# Antibody Fv contacts on an SCP2 domain-containing protein

Methionine-rich surfaces pose an awkward problem for a binder. Their side chains are greasy and flexible, with few directional interactions to offer, while nearby lysines and exposed backbone need polar partners. The site considered here, on an SCP2 domain-containing protein, has this mixed character, and the binder is an antibody Fv.

Target sequence: MNAKEKLRALVEKMNREPAHIAEEKDRVFQFDLKESGSIQVQFKDGKAYMIEEATEEPNVTLKMNDESFIKMLNDDLNTTMAFMSGKLKVDGSMGLAMKLQQLVKEYKEVS

Starting Fv: VH: DVQLQESGPSLVKPSQTLSLTCSVTGDSVSDSLWSWIRKFPGNRLEYMGYVDTDGETYYNPSLKSRISITRDTSKNQYYLDLNSVTTEDTATYYCANGSGLYWGQGTLVTVSA VL: DIVLTQSPATLSVTPGNSVSLSCRASQSVEFLLHWYQQKSHESPRLLIKAASTRASGIPSRFSGSGSGTDFTLSINSVETEDFGMYFCQQFGKKPYTFGGGTKLEIK

Co-folded model of the target and the binder:
Amino acid sequence: MNAKEKLRALVEKMNREPAHIAEEKDRVFQFDLKESGSIQVQFKDGKAYMIEEATEEPNVTLKMNDESFIKMLNDDLNTTMAFMSGKLKVDGSMGLAMKLQQLVKEYKEVS
Amino acid sequence: DVQLQESGPSLVKPSQTLSLTCSVTGDSVSDSLWSWIRKFPGNRLEYMGYVDTDGETYYNPSLKSRISITRDTSKNQYYLDLNSVTTEDTATYYCANGSGLYWGQGTLVTVSA
Amino acid sequence: DIVLTQSPATLSVTPGNSVSLSCRASQSVEFLLHWYQQKSHESPRLLIKAASTRASGIPSRFSGSGSGTDFTLSINSVETEDFGMYFCQQFGKKPYTFGGGTKLEIK
Repeated sequence: MNAKEKLRALVEKMNREPAHIAEEKDRVFQFDLKESGSIQVQFKDGKAYMIEEATEEPNVTLKMNDESFIKMLNDDLNTTMAFMSGKLKVDGSMGLAMKLQQLVKEYKEVS
Repeated sequence: DVQLQESGPSLVKPSQTLSLTCSVTGDSVSDSLWSWIRKFPGNRLEYMGYVDTDGETYYNPSLKSRISITRDTSKNQYYLDLNSVTTEDTATYYCANGSGLYWGQGTLVTVSA
Repeated sequence: DIVLTQSPATLSVTPGNSVSLSCRASQSVEFLLHWYQQKSHESPRLLIKAASTRASGIPSRFSGSGSGTDFTLSINSVETEDFGMYFCQQFGKKPYTFGGGTKLEIK
């Protein structure tokens, strides 16, 4: 699956099994992907929304190539090491990037 | 094995431009984030800025646009230019990679008339 | 700018004893704090990354803890090669800043 398809599948999982996002604060994550362009995920009222046109004000923007993003969505990217090496650029809180990594890990076992 | 080495003048006159080179071996300068850090007399460290894998830069606002960081991928080097120096710019200058795992040996630059 | 305050400024210790070095941030930096060692005439050496993870090749007698604004570097059973300067550095918010350092010296 490409980066957009992978993200869409994760967002669908989140809404199908919302327990792990039920207490998430309302936030907008923006992903500036080198090959696929900008995409957003909005958490609002315990639900997740994929926004393919980056129209919302982001709380955090994560910049990376598509390969690294797919690794992140597969729980195969160490987010802190990617940031330190320059593979991941963060505009905003690094703690939000780590929160996303934790959510990905929690949804790895969800079918 | 990644190695970094600073080079450039050890003495610069006030109002001139301080120019340093960092030569990188064991990694491509285009594949990582590369920083400049300086240590003042009295053990105060200052993070000056970086150039990233896309060639985009970040500069510490304290340097007030006096700073420029550039790279040359064909020579596998990156550079520091600091304009309009004063005696307060006297420091040991280090190049380092983004993770902080690899540093050059440092070069002392004295700004004096 | 985020100010990192290290204490004490100087710490005298007999080899074999254990010590703790403090770094306090003026605002939360979450976990995004490094510890460096710098000996005389050497470059900084990364000891602890992201508050608590030892860098490759760093002895297990070094450990880091804390988050938010309060951070500690612990050195268990100090060895003679451990004497020198110790700096914390935050990378949570630009501009990235360093602490003023703690000098670890022989008692």

Structures and outcomes are computed rather than measured, and each change in binding reflects how a structure prediction model rates that variant's interface. Numbering runs sequentially along each chain and follows no antibody scheme. Binder residues carry VH or VL, and unprefixed residues belong to the target. Each design is made from, and compared with, the baseline, meaning the best design so far.

In the starting model, VL L32, VL F91, VL H34 and VL K49 lie against the helical residues M81, F83, M84 and M94. VH S99 and VH L33 meet M84 and G86. On the polar side, VH D52, VH D54 and VH E56 form salt bridges with K89 on a strand, and VL E30 hydrogen-bonds to S93 and the G95 backbone.

## The rim around F83, M84 and M94

VL Y96F, in CDR-L3, is predicted to be harmful. The tyrosine only grazes F83, and with phenylalanine the model finds no reliable placement for the Fv. The edit removes just a hydroxyl, which might help organize the antibody's own loops, but the target contacts do not explain the loss.

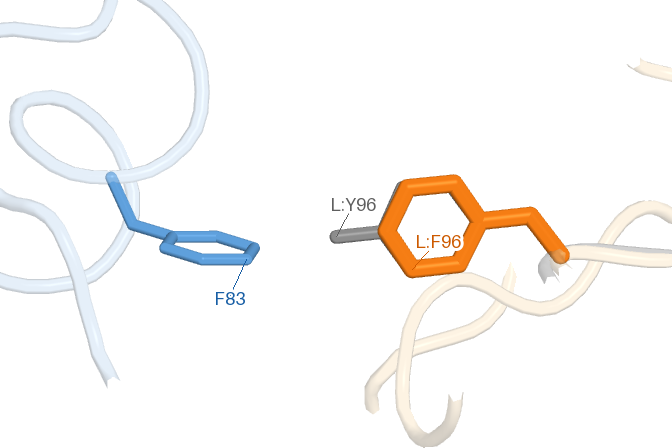
VL Y96F near F83, overlaid on the earlier design's pose, with the old side chain gray, the new one orange and target residues blue. In every panel, a dashed line is a polar contact in that particular model; the discussion ignores those that don't recur across predictions.

The design combining VL E30N, VL L32Y and VL K49A comes out behind in the prediction. In the baseline, VL E30 of CDR-L1 bonds to S93 and G95, its neighbor VL L32 rests on M94, and framework residue VL K49 lies against M81. The variant's binding mode is uncertain. A shorter, neutral polar group, a bulkier ring and a truncated lysine could each disturb a contact, and their effects cannot be separated.

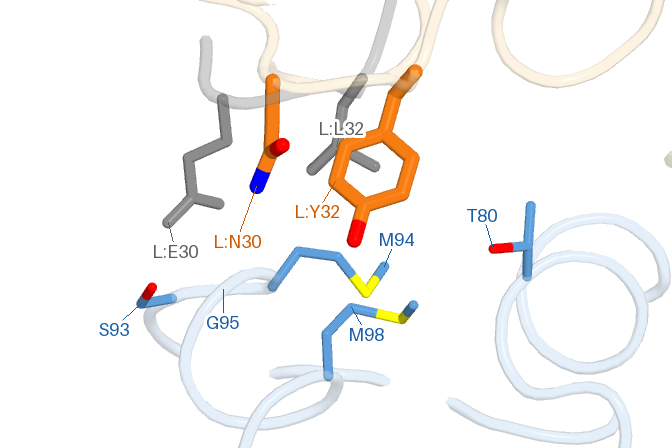
VL L32Y and VL E30N, shown with target residues S93, M94, G95 and M98.

Making VH L33Y, VH G98W and VL Y96R together is predicted to be severely damaging. Beforehand, VH L33 in CDR-H1 sits against G86, while VH G98 in CDR-H3 and VL Y96 brush M84 and F83, respectively. No dependable complex emerges afterward. Added aromatic bulk near the target backbone and a charge near F83 are both plausible liabilities.

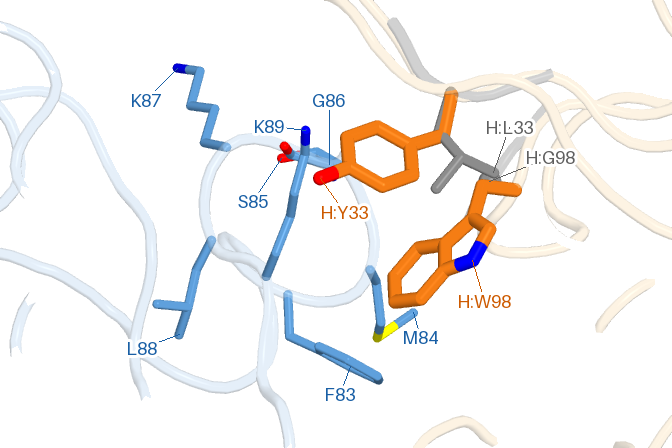
VH L33Y and VH G98W, superimposed on the earlier design's pose beside F83, M84, S85 and G86.

VH S32Y, VH G98S and VL F31I jointly give a predicted loss. The original residues make only glancing contact, with S85, M84 and M98 in that order, and the variant cannot be docked with confidence. Such light contacts say little about the cause, though a change in loop shape is possible.

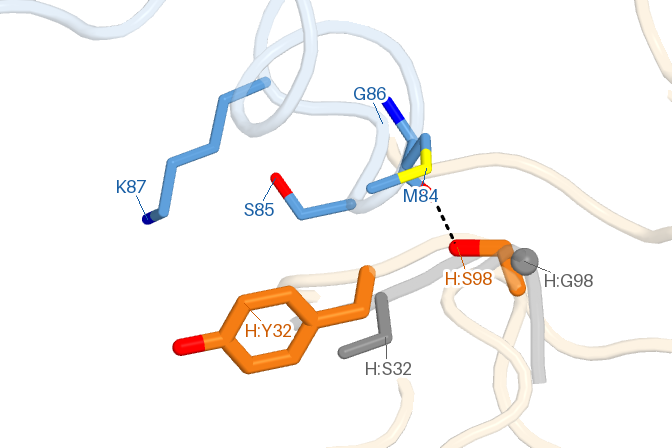
VH G98S and VH S32Y, shown with target residues M84, S85, G86 and K87.

VL L32M is predicted to be neutral. Leucine packs against M94, and methionine keeps that contact while also reaching F83. A flexible hydrophobic chain of similar volume appears to serve about equally well. The starting design remains the baseline.

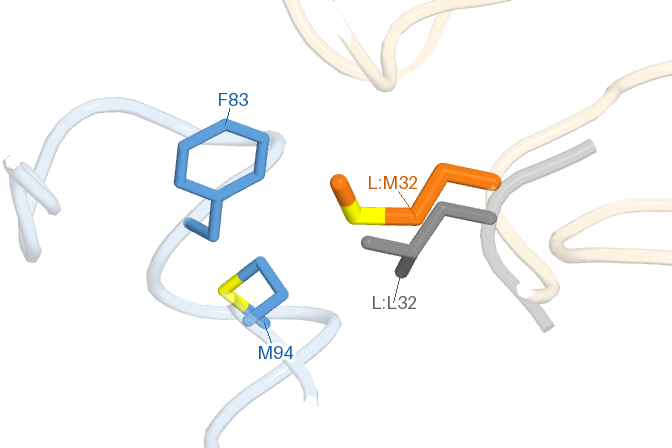
VL L32M with target residues F83 and M94.

## CDR-H3 and CDR-H1 along the M81–S85 helix

VH S99P, in CDR-H3, is predicted to be beneficial and becomes the baseline. Serine lies against M84 and forms a backbone-to-backbone hydrogen bond with it. Proline gives up that bond but spreads its contact over M81, M84 and S85. Its nonpolar ring probably suits the methionines, and its restricted backbone may steady this short loop.

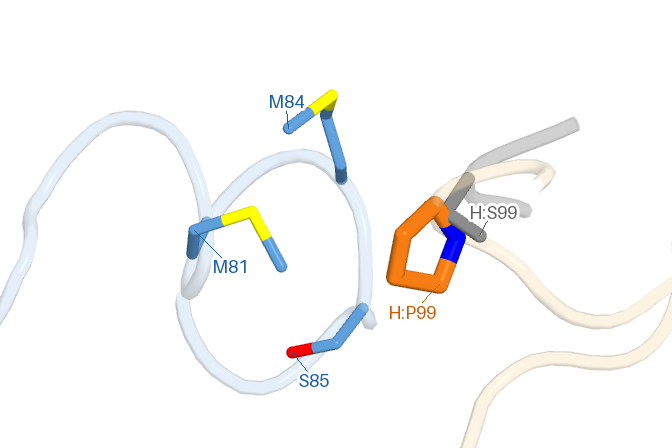
VH S99P with target residues M81, M84 and S85.

VH L101V, further along CDR-H3, is predicted to be harmless, with no gain to carry forward. Leucine is at the limit of contact with M81, and the shorter valine has no consistent target partner. The bond from VL E30 to the G95 backbone also disappears, apparently at little overall cost.

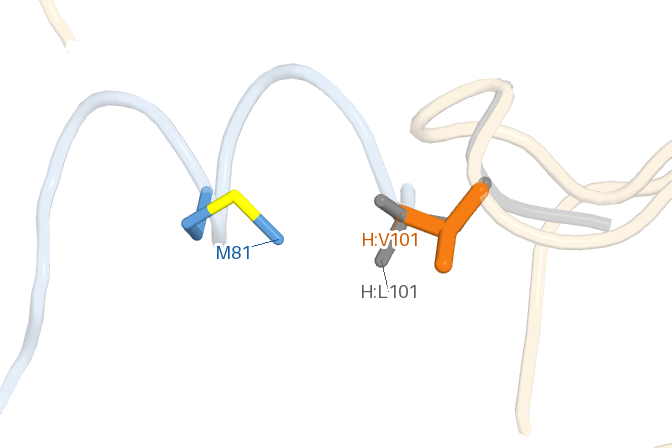
VH L101V with target residue M81.

With VH L33R, the design comes out ahead in the prediction and takes over as the baseline. In the proline-containing design, leucine packs against S85 and G86 and makes a backbone-to-backbone hydrogen bond with S85. Arginine keeps both interactions with S85 but leaves G86, and a salt bridge between VH D54 and K34 is lost. These changes do not account for the gain. One possibility is that arginine's broad guanidinium group suits the exposed carbonyls at the end of the helix.

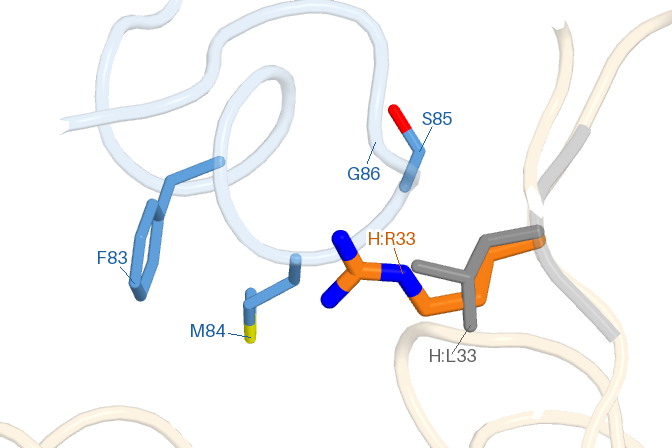
VH L33R with target residues F83, M84, S85 and G86.

## VL against T80 and F83

VL A50Q, in CDR-L2, produces a large predicted loss. Alanine scarcely reaches T80, whereas glutamine packs against it and adds a hydrogen bond. Meanwhile VL E30 loses the packing on S93 and the bond to the M94 backbone that it has in the baseline. The longer side chain may push VL out of register, so that a new local bond comes at the expense of the wider fit.

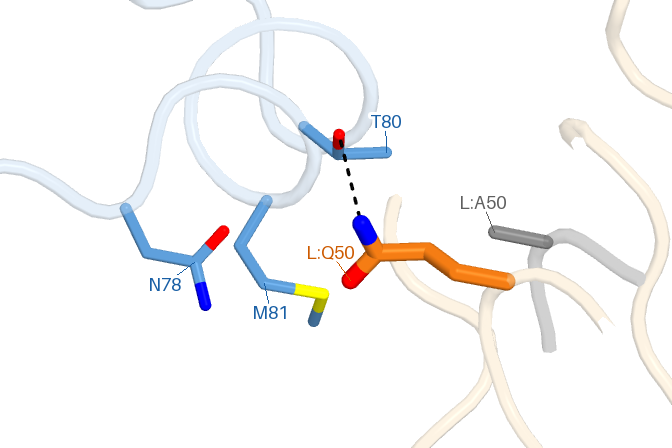
VL A50Q with target residues N78, T80 and M81.

VL F91W, in CDR-L3, is predicted to be strongly deleterious. Phenylalanine sits snugly against F83 and M84, but tryptophan only skims them, and VL E30 again stops packing on S93. The larger indole seems unable to settle into the same space, so more hydrophobic bulk yields less contact.

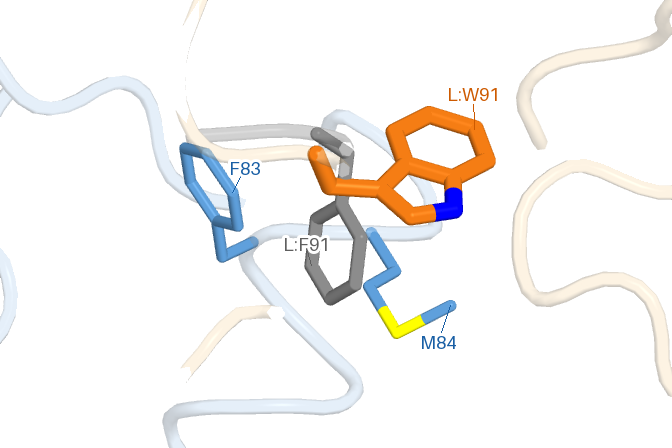
VL F91W with target residues F83 and M84.

## CDR-H1 at S85 and CDR-L1 at M94

VH R33K comes out behind in the prediction. Lysine retains the backbone hydrogen bond with S85 but not arginine's packing against that residue. Since both are positively charged, arginine's advantage probably lies in its reach or its flat, hydrogen-bonding head group.

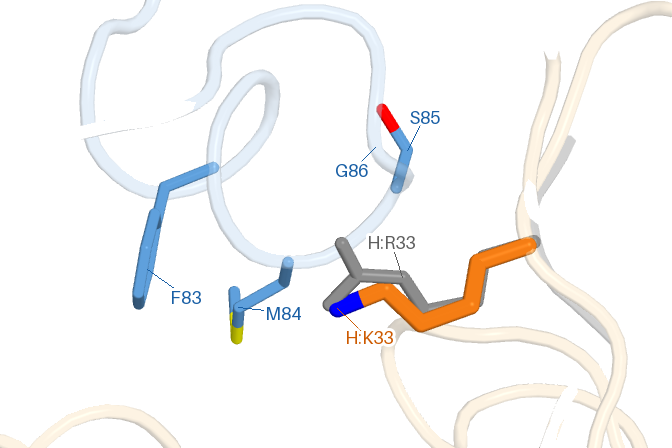
VH R33K with target residues F83, M84, S85 and G86.

VL L32I is predicted to be highly damaging. In the current baseline, leucine contacts both F83 and M94, and with its isomer the model cannot settle on a pose. Isoleucine branches right next to the backbone, unlike leucine and the tolerated methionine, which suggests that shape matters here as well as hydrophobicity.

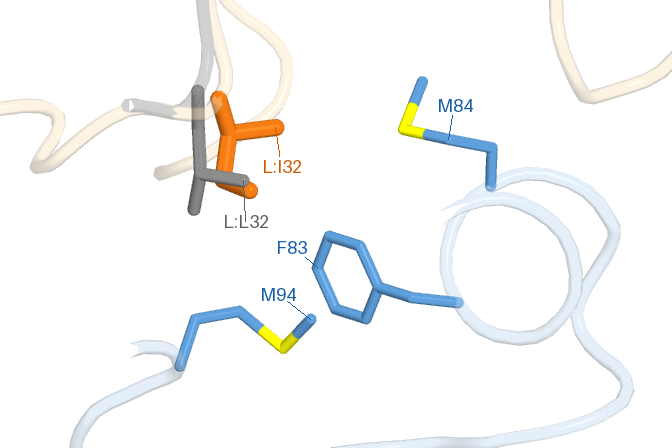
VL L32I with target residues F83, M84 and M94.

For VL L32F, the result is a steep predicted loss. Leucine's fit against F83 and M94 gives way to an ill-defined complex. A rigid ring may be too broad for a space that accepts leucine or methionine. This agrees with the earlier design containing VL L32Y, although that one has other edits too.

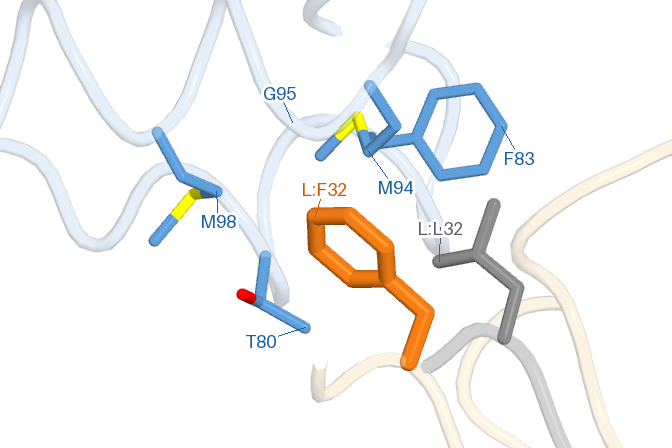
VL L32F with target residues T80, F83, M94 and M98.

## The VH loops from M84 to K89

VH D54Y, in CDR-H2, is predicted to be very harmful. Aspartate forms a salt bridge with K89. Tyrosine instead packs against M64 and K89 and hydrogen-bonds to the K87 backbone. The likely reading is that these new contacts cannot replace a negative charge beside a lysine-rich patch.

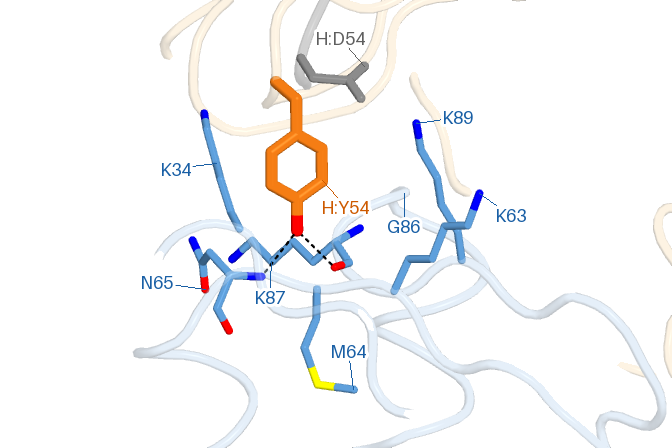
VH D54Y with target residues K34, M64, K87 and K89.

The combination of VH R33I, VH G98N and VH L101Y falls far behind in the prediction. It replaces the arginine that engages S85 and enlarges residues lying just within reach of M84 and M81. The resulting orientation is too uncertain to read contacts from. Losing arginine could contribute, as the lysine variant suggests, but so could crowding in CDR-H3.

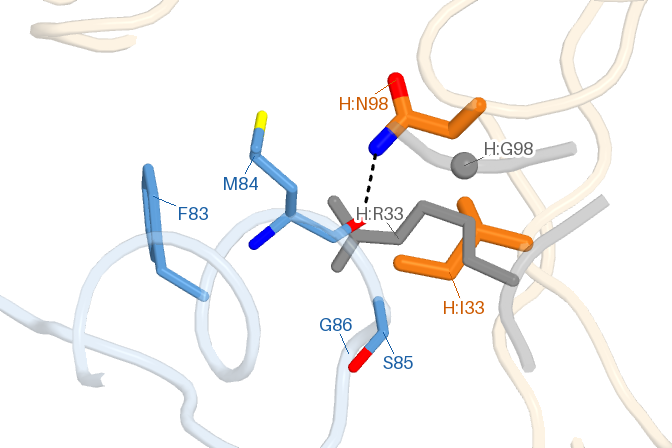
VH R33I and VH G98N, shown with target residues F83, M84, S85 and G86.

Together, VH T53A, VH Y58H and VH G98A are predicted to be advantageous, and all are carried into the baseline. In CDR-H2, VH T53 has only marginal contact with S85 and G86, whereas alanine makes a backbone-to-backbone hydrogen bond with S85 and packs against K87. VH A98 rests on M84, which glycine hardly reaches. Neither tyrosine nor histidine at VH position 58 holds a steady target contact.

The surrounding contacts shift too. VH R33 trades its backbone bond with S85 for a hydrogen bond to the M84 backbone, VH D52 packs against G86, and VH D54 regains its salt bridge with K34. Small side chains may let VH sit closer to the helix end, though no single edit can be credited.

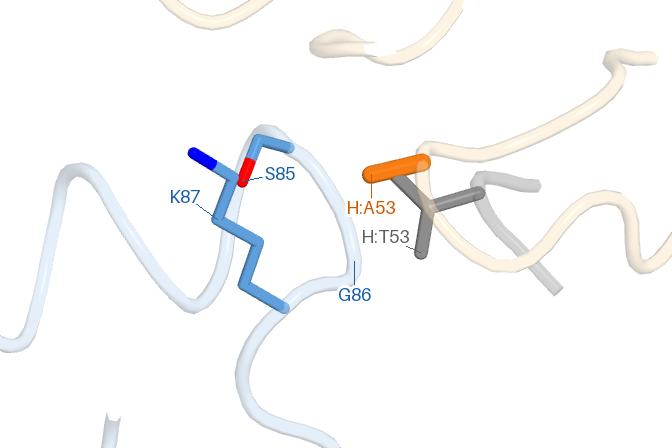
VH T53A with target residues S85, G86 and K87.

## Contacts spanning VH and VL

VH R33L, VH D52N and VL F91M add up to a major predicted loss. The edits remove the arginine bonded to the M84 backbone, neutralize an aspartate paired with K89, and replace the ring lying on F83 and M84. The model no longer places the Fv convincingly. Any of these changes could contribute.

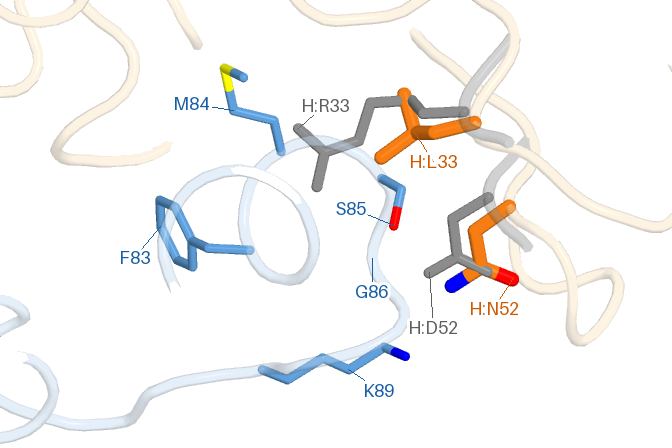
VH R33L and VH D52N, laid over the earlier design's pose near M84, S85, G86 and K89.

A design with VH S32R, VH D52W and VL L32R is predicted to be deleterious by a wide margin. In the baseline, VH S32 grazes S85, VH D52 meets G86 and K89, and VL L32 covers F83 and M94. The variant has no trustworthy pose. Removing an acid near K89 and putting a charge against hydrophobic residues both look unfavorable, but neither is tested alone.

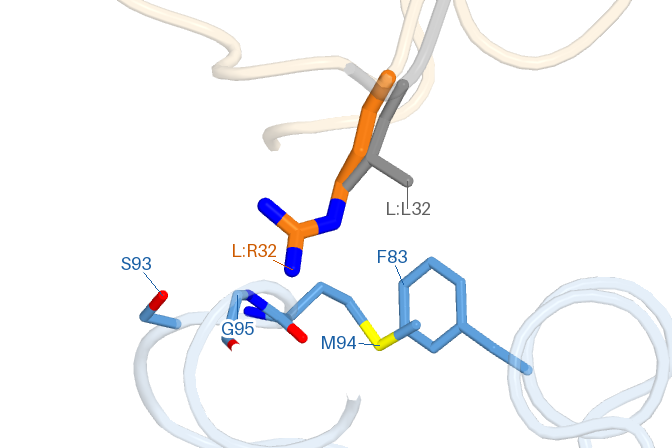
VL L32R, overlaid on the earlier design's pose beside F83, S93, M94 and G95.

## The resulting interface

The best design carries VH L33R, VH T53A, VH Y58H, VH G98A and VH S99P, with VL unchanged. It comes out far ahead of the starting Fv in the prediction, and its interface is modelled with confidence.

Best design: VH: DVQLQESGPSLVKPSQTLSLTCSVTGDSVSDSRWSWIRKFPGNRLEYMGYVDADGETHYNPSLKSRISITRDTSKNQYYLDLNSVTTEDTATYYCANAPGLYWGQGTLVTVSA VL: DIVLTQSPATLSVTPGNSVSLSCRASQSVEFLLHWYQQKSHESPRLLIKAASTRASGIPSRFSGSGSGTDFTLSINSVETEDFGMYFCQQFGKKPYTFGGGTKLEIK

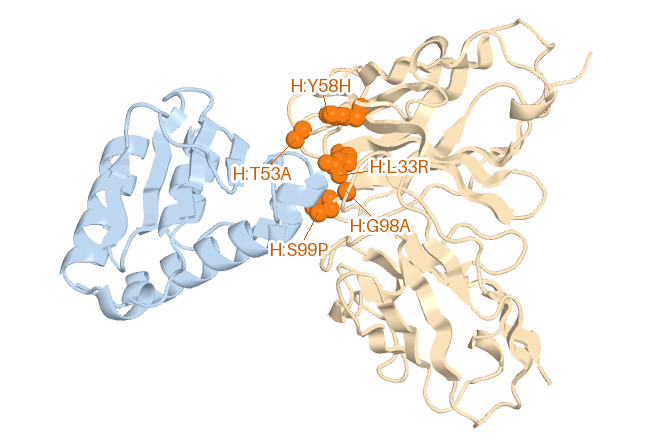
The whole final complex, with the target pale blue, the binder pale orange and side chains that differ from the start as orange spheres.

## What the predictions favor

On the hydrophobic face, the predictions favor closely fitted side chains: VL F91 against F83 and M84, leucine or methionine at VL position 32 against F83 and M94, and VH P99 across M81, M84 and S85. VL F31 also covers M94 and M98 in the best model.

At the helix end, they favor VH R33 over leucine or lysine. Alanines at VH positions 53 and 98 fit well, with the caveat that they arrive together with VH H58. The polar edges rest on VH D52, VH D54 and VH E56 around K89, with VH D54 also reaching K34, and on VL E30 at S93 and the M94–G95 backbone. Among these acids, only VH D54 is tested alone.

The edits to avoid, by these predictions, are isoleucine or phenylalanine at VL position 32, tryptophan at VL position 91, glutamine in place of the small VL A50, and tyrosine in place of VH D54. VL Y96 is worth keeping despite its slight contact. Overall, the modelled site rewards compact packing and matched charge more than added bulk.